# A nanobody interface with UPF0102 protein A3D03_05255

The starting design is a 118-residue nanobody modelled against the C-terminal half of UPF0102 protein A3D03_05255, from the Microgenomates group. The structures and binding outcomes described here are all computed, with no experimental measurements behind them.

Target sequence: MKSKNNLLLGRLGEKEAEKYLSSKNYKIIARNFRTRNGEIDIVAQESNILVFVEVKTRRNNKFGLPEEAITPWKIRALIRAAQYFLLTKNKLSSSYRIDVVSIKLDENDKPEQIKLYKNITL

Starting design: EVQLVESGGGLVQPGGSLTLSCAASGSTANIFWMAWYRQAPGKKRELVAGIFRSGIENYADSVKGRFTISRDNAKNSVYLQMNSLRAEDTAVYYCAVEDLTPRDSPHWGQGTLVTVSS

Folding the sequences together gives this model.
């Protein structure tokens, strides 16, 4: 169960991730795409590849890197959600990948560090 | 399919070090995560450390600062450097991998025993 502050932190991180990805020539297609198997934080496209993005956000007063919270079972859930997205768009044969955006915020909730991990299932 | 060969277990004194190795072979193209789990007598199997192909690492709180995971993607191998070993680290250590095939569980190795005793 997330605290109210963690929920707001997650939303802020997603907005910062969108700005960052756009600056890297990703086209944002969808946000918070929900399925019964889970939620995809951001759906984007880089060139001709669909990219399903997991965003992890942490304030700099917390120990550990944001991406350390990513588990293989969460990645499997994301893969299932991604395949459902592709099915609903009639694009099951399309190339896709999973990216992770890691965002550390300072005490004023401004981005201190942003890391992009491309294609983590490769 | 995927075969996992573990090595490096043994008997070591408290404060000592040990390196575990695991090589994956067979259908390895879709492996995205490699890890070490351990199971002490009477306990449930628990994650010790894992590493994604991307280099993202995870550690159990009980081993942070003492254990280091690494992988060689070209050899499909994963390593666990265990330093400052304690009696509580005594367990059978299992190599595990996750791949993109439809499964509910990792592929498991046979396990290698680590005993920390004076």
């Amino acid at each position: 169960m997330k605290s109210k502050n963690n929920l707001l932190l997650g939303r802020l991180g997603e907005k910062e991730a969108e700005k960052y990805l756009s600056s890297k020539n990703y086209k944002i297609i969808a946000r918070n795409f929900r399925t019964r198997n889970g939620e995809i934080d951001i759906v984007a496209q880089e060139s001709n590849i669909l990219v399903f993005v997991e965003v992890k956000t942490r304030r700099n007063n917390k120990f550990g890197l944001p991406e350390e919270a990513i588990t293989p079972w969460k990645i499997r859930a994301l893969i299932r959600a991604a395949q459902y997205f592709l099915l609903t768009k009639n694009k099951l044969s399309s190339s896709y990948r999973i990216d992770v955006v890691s965002i550390k915020l300072d005490e004023n909730d401004k981005p201190e560090q942003i890391k992009l991990y491309k294609n983590i299932t490769l | 399919e995927v075969q996992l060969v573990e090595s490096g277990g043994g008997l070591v004194q408290p404060g000592g070090s040990l390196t575990l190795s695991c090589a994956a072979s067979g259908s390895t193209a879709n492996i995205f995560w490699m890890a070490w789990y351990r199971q002490a007598p009477g306990k449930k199997r628990e994650l010790v450390a894992g590493i994604f192909r991307s280099g993202i690492e995870n550690y159990a709180d009980s081993v942070k600062g003492r254990f280091t995971i690494s992988r060689d993607n070209a050899k499909n191998s994963v390593y666990l450097q265990m330093n400052s070993l304690r009696a509580e680290d005594t367990a059978v250590y299992y190599c595990a991998v996750e791949d993109l095939t439809p499964r509910d569980s990792p592929h498991w190795g046979q396990g290698t025993l680590v005993t920390v005793s004076s």

Numbering is sequential along each chain and follows no antibody scheme, and residues are the binder's unless marked as the target's. In CDR1, F32 and W33 meet target P72. CDR2 lays F52 across target I70 to I75, rests S54 and I56 near the target's last strand, and hydrogen-bonds to target backbone through R53 and N58. In CDR3, E98 and D99 form salt bridges with target R76, on a helix.

## The surface around target P72

Round 1 makes the substitution F52N, replacing a ring that lies against target I70, T71, P72 and I75. After it, the binder is predicted to show a large loss in affinity relative to the running best, here the starting design. No reliable pose emerges, probably because a small polar amide cannot cover this largely nonpolar patch.

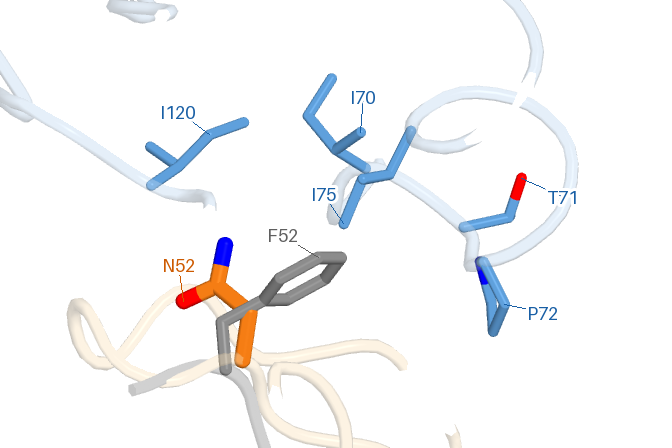
F52N beside target I70, T71, P72 and I75, with the old side chain gray, the new one orange and target residues blue. In every panel, a dashed line is a polar contact in that particular model; the text follows the consensus of the predictions, so the two can differ.

Round 2 replaces the same ring through F52K. The model expects binding to fall steeply, and cannot place the binder with confidence. Lysine has a long aliphatic stem, but burying its charge here is likely costly.

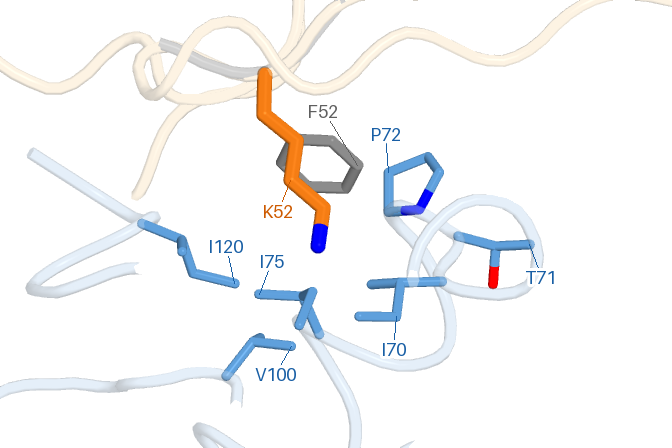
F52K laid onto the earlier design's pose, with target I70, P72 and I75.

Round 3 combines W33M, at a contact with target P72, and D99M, which removes an aspartate paired with target R76. Against the running best, the pair likely ties on binding, and it is not kept. M33 still meets target P72, whereas M99 only grazes target R76, suggesting that neither the indole nor this salt bridge is essential.

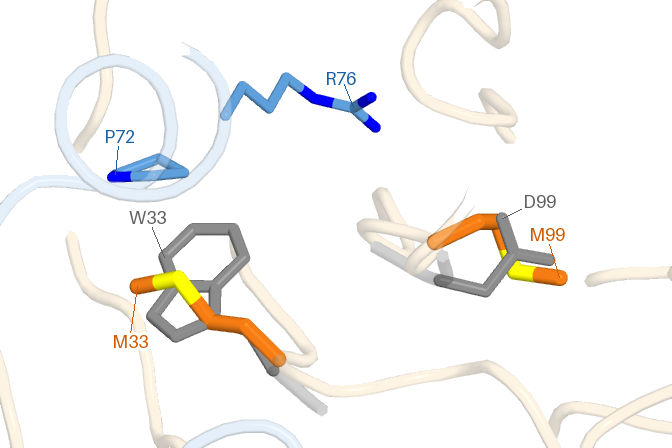
W33M and D99M with target P72 and R76.

Round 4 introduces F32A and E57T. F32 touches target P72, I75 and T121, while E57 in CDR2 just brushes target E68. After both, the binder is predicted to gain affinity, and it becomes the running best. The pose shifts: A32 retains only target T121, T57 stays peripheral, P102 reaches target I79, and D99 releases target R76. A smaller residue at 32 may let the loops settle better, though neither substitution is tested alone.

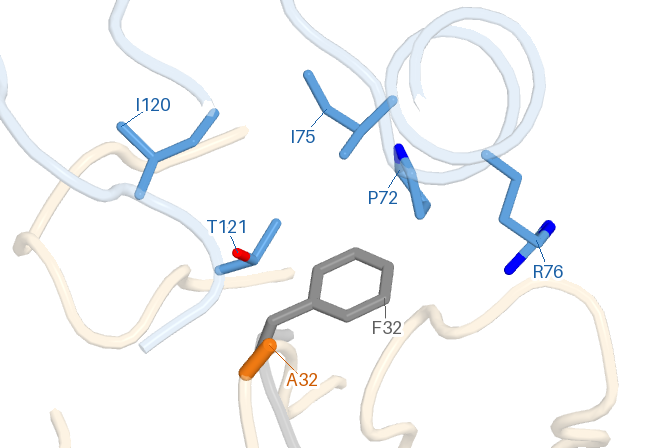
F32A with target P72, I75 and T121.

## The target's last strand and C-terminus

Round 5 tests I56Q, where isoleucine rests against target E67 and Y117. The model expects binding to fall sharply, and finds no dependable pose. The target's tyrosine probably suits a branched hydrocarbon better than a flexible amide.

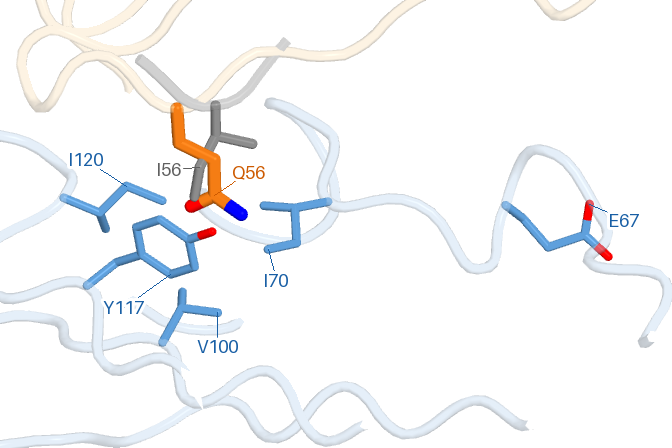
I56Q with target E67, I70 and Y117.

Round 6 pairs A32L, beside target T121, with E98D, which shortens the acid bridging to target R76. Against the running best, the pair likely loses on binding. L32 touches target T121 and L122, and D98 preserves the bridge. Renewed bulk at 32 is a plausible cause, although the contacts show no obvious defect.

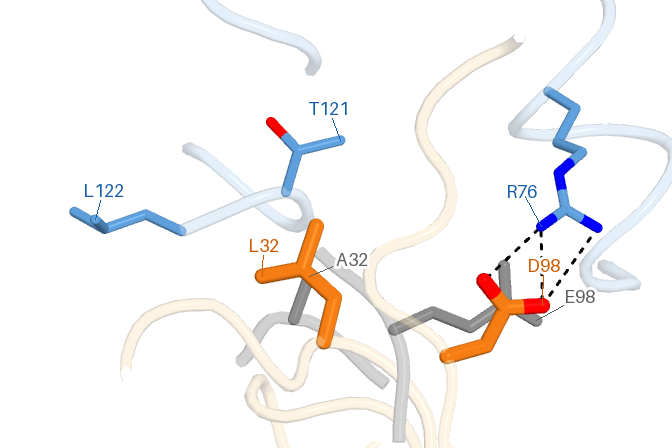
A32L and E98D with target R76, T121 and L122.

Round 7 makes R53I and T57N, at residues that respectively lean on target L122 and skim target E68. After these changes, the binder is expected to show parity in affinity with the running best, which stays in place. Both contacts persist, so position 53 seems to need no charge to meet the target's leucine.

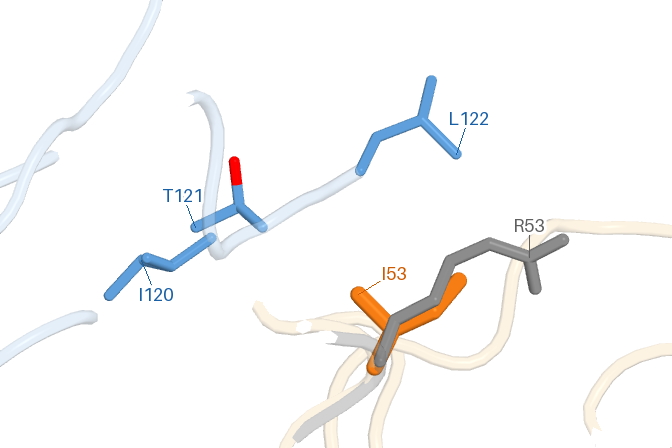
R53I with target I120, T121 and L122.

## The central patch and its edges

Round 8 combines F52L, over target I70, P72 and I75, with P102Y, where the CDR3 proline meets target I79 and Q83. The model expects binding to hold, and neither is carried forward. In a shifted pose, L52 retains target I75 and the backbone of Y102 hydrogen-bonds to target R76. A sizeable aliphatic residue may suffice at 52, unless the tyrosine is masking a loss.

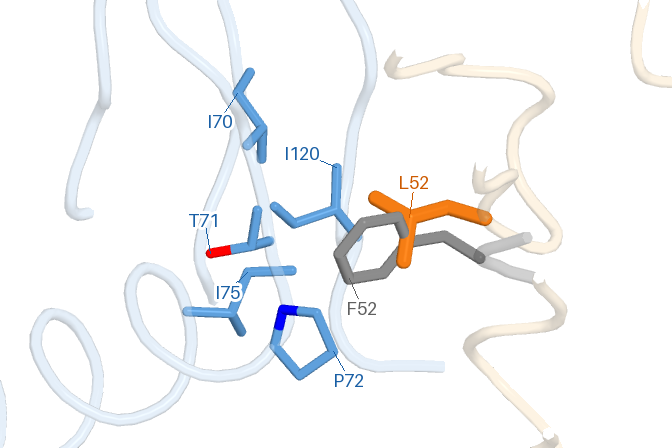
F52L with target I70, P72 and I75.

Round 9 tests N58I, replacing an amide that hydrogen-bonds to the backbone of target E68 and I70. Against the running best, it likely loses heavily on binding. No credible pose remains. Isoleucine cannot supply those bonds, and its branched shape may also fit poorly.

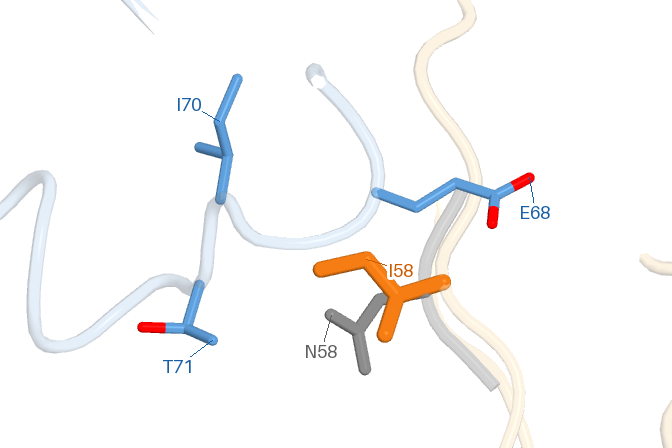
N58I with target E68, I70 and T71.

Round 10 joins A32L to R53Q, at residues touching target T121 and L122 respectively. After both, the binder is predicted to show a loss in affinity. The pose moves, L32 turns to target I75, Q53 gains a hydrogen bond to the backbone of target L122, and P102 leaves target I79. Both leucine variants fit a preference for a small residue at 32, though neither isolates it.

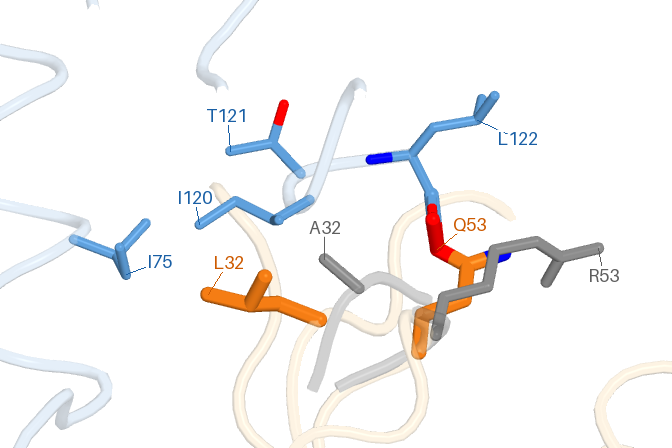
A32L and R53Q with target I75, T121 and L122.

Round 11 makes N30S, at a faint CDR1 contact with target L122, and E98D, at the bridge to target R76. The model expects binding to hold, leaving the running best unchanged. S30 stays marginal and D98 keeps the bridge. This apparent tolerance of aspartate points to A32L as the liability in round 6.

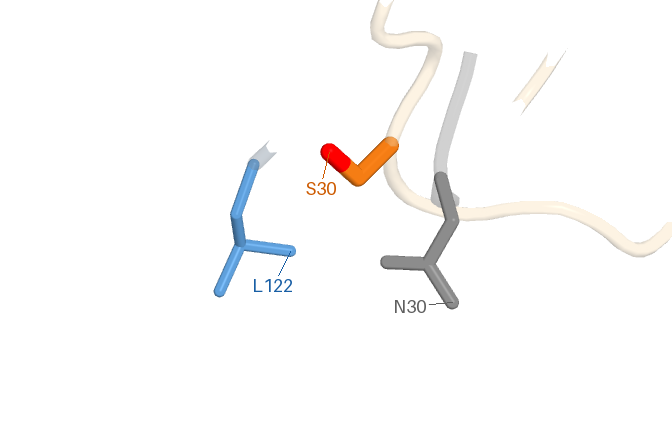
N30S with target L122.

Round 12 couples F52A, over target I70, P72 and I75, with T57R, at the fringe of target E68. Against the running best, the pair likely loses by a wide margin, and its placement is uncertain. Uncovering the nonpolar patch would fit the other results at 52, but the arginine may contribute.

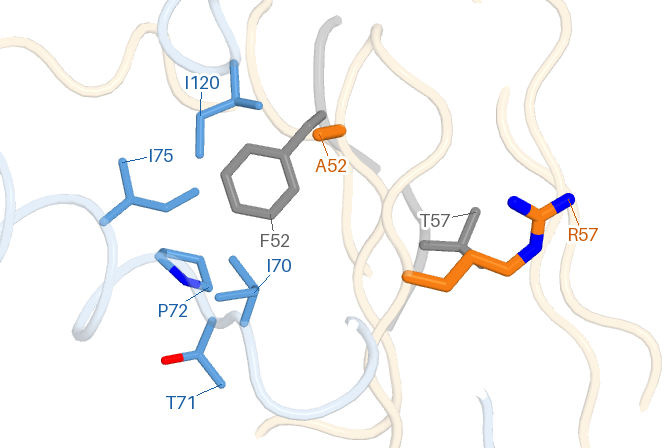
F52A and T57R with target I70, P72 and I75.

## The flanks of CDR2 and the CDR3 face

Round 13 tests S54V, where serine sits against target I120. After it, the binder is predicted to show a gain in affinity, and the variant becomes the running best. V54 reaches both target Y117 and I120, probably extending the hydrophobic surface next to I56.

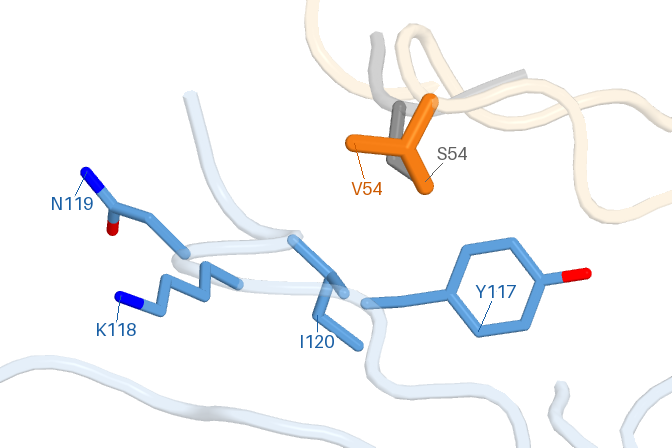
S54V with target Y117 and I120.

Round 14 makes N58L and L100A. In the running best, N58 bonds to the backbone of target I70 and L100 touches target P72. The model expects binding to fall steeply. L58 rests on target T71 without the hydrogen bond, and A100 meets target T121. Losing the amide probably outweighs new CDR3 contacts with target R76 and R80, although L100A may share the cost.

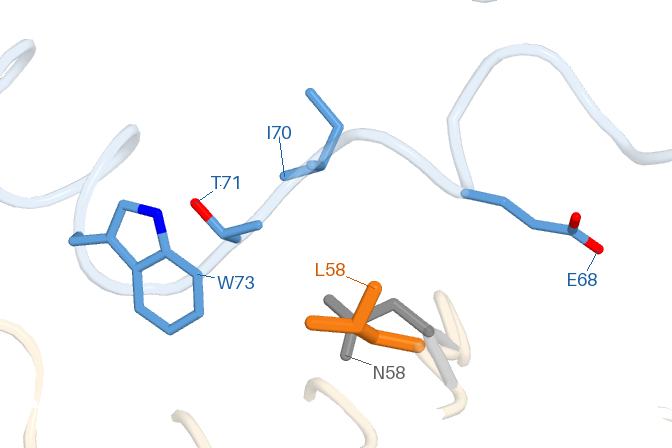
N58L with target E68, I70, T71 and W73.

Round 15 alters the same backbone contact through N58T and adds R53L beside target L122. Against the running best, the pair likely loses heavily on binding. Yet L53 still touches target L122, and T58 hydrogen-bonds to the backbone of target E68 and I70. The contacts do not explain this result.

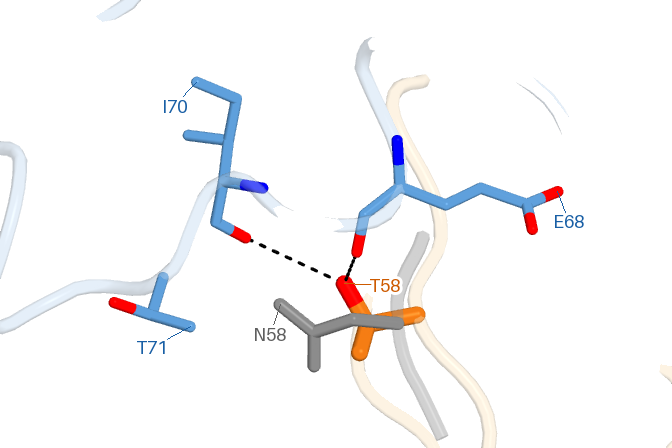
N58T with target E68, I70 and T71.

Round 16 combines V54T, against target Y117 and I120, with L100W, against target P72. After both, the binder is predicted to show a loss in affinity. W100 spreads over target P72, I75, R76, I79 and T121 and bonds to the backbone of the last, but T54 loses target Y117. Polarity at 54 or bulk at 100 could be responsible; broader contact does not guarantee improvement.

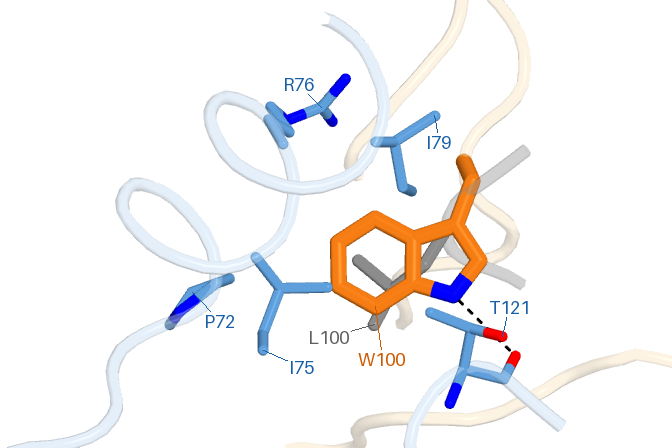
L100W with target P72, I75, R76, I79 and T121.

Round 17 tests N58F, again replacing the partner of the target I70 backbone. The model expects binding to fall. F58 lies on target T71, and framework L47 reaches target W73. This packing may partly offset the missing amide, since the predicted loss is milder than for the other variants at 58.

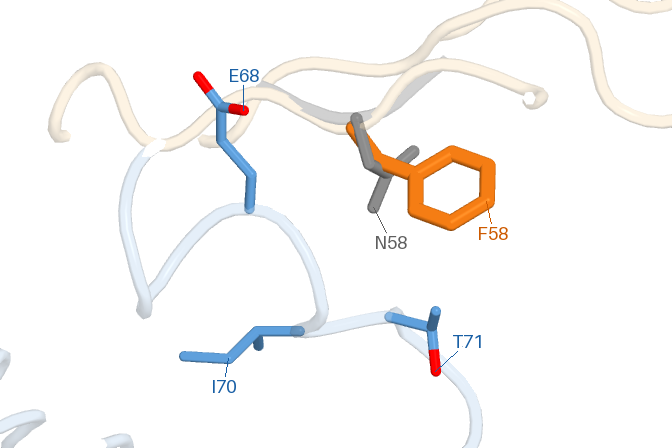
N58F with target E68, I70 and T71.

Round 18 introduces T101G and D104P at CDR3 residues with no persistent target contact. Against the running best, the pair likely wins on binding, and both are kept. G101 lightly brushes target R76 and I79, while P104 rests on target R76. Nearby, L100 adds target T121 and the P102 backbone bonds to target R80. Glycine's freedom and proline's rigidity may together shape the loop to the helix, but their contributions cannot be separated.

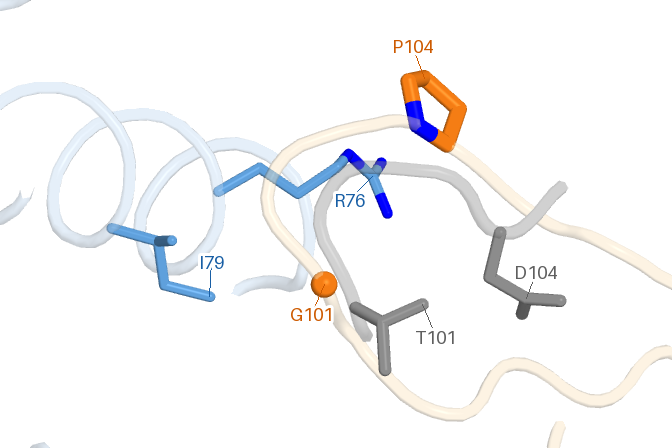
T101G and D104P with target R76 and I79.

## The interface as a whole

The best design in the series carries F32A, S54V, E57T, T101G and D104P. Its interface is modelled with confidence, and it is predicted to bind far better than the start.

Final design: EVQLVESGGGLVQPGGSLTLSCAASGSTANIAWMAWYRQAPGKKRELVAGIFRVGITNYADSVKGRFTISRDNAKNSVYLQMNSLRAEDTAVYYCAVEDLGPRPSPHWGQGTLVTVSS

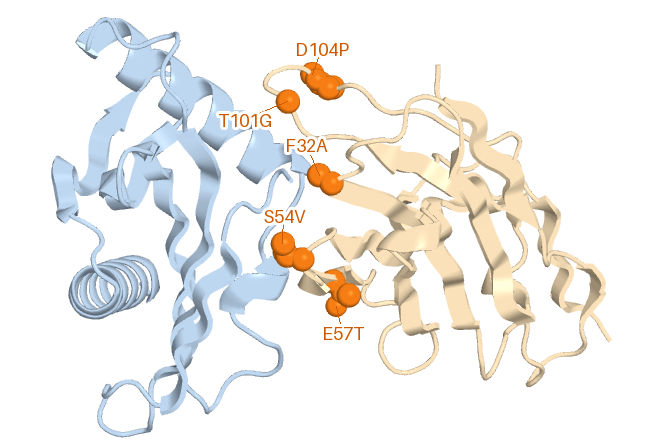
The final complex, with the target pale blue, the binder pale orange and side chains that differ from the start as orange spheres.

The predictions favor a binder anchored by CDR2. Position 52 calls for a large hydrophobic side chain over target I70, P72 and I75, either phenylalanine or possibly leucine. Valine at 54 and isoleucine at 56 suit the surface around target Y117 and I120. At 58, asparagine bonded to target backbone ranks above every alternative tried, including a threonine variant that makes similar bonds.

Around this core, the predictions favor alanine at 32 and a CDR3 with G101 and P104 against the helix bearing target R76, though the evidence comes from paired substitutions. Either acid at 98 maintains the salt bridge, and positions 30, 33, 53, 57 and 99 appear to tolerate some change. The changes to avoid are small, polar or charged residues at 52, polar ones at 54 and 56, replacement of N58 and, probably, bulk at 32.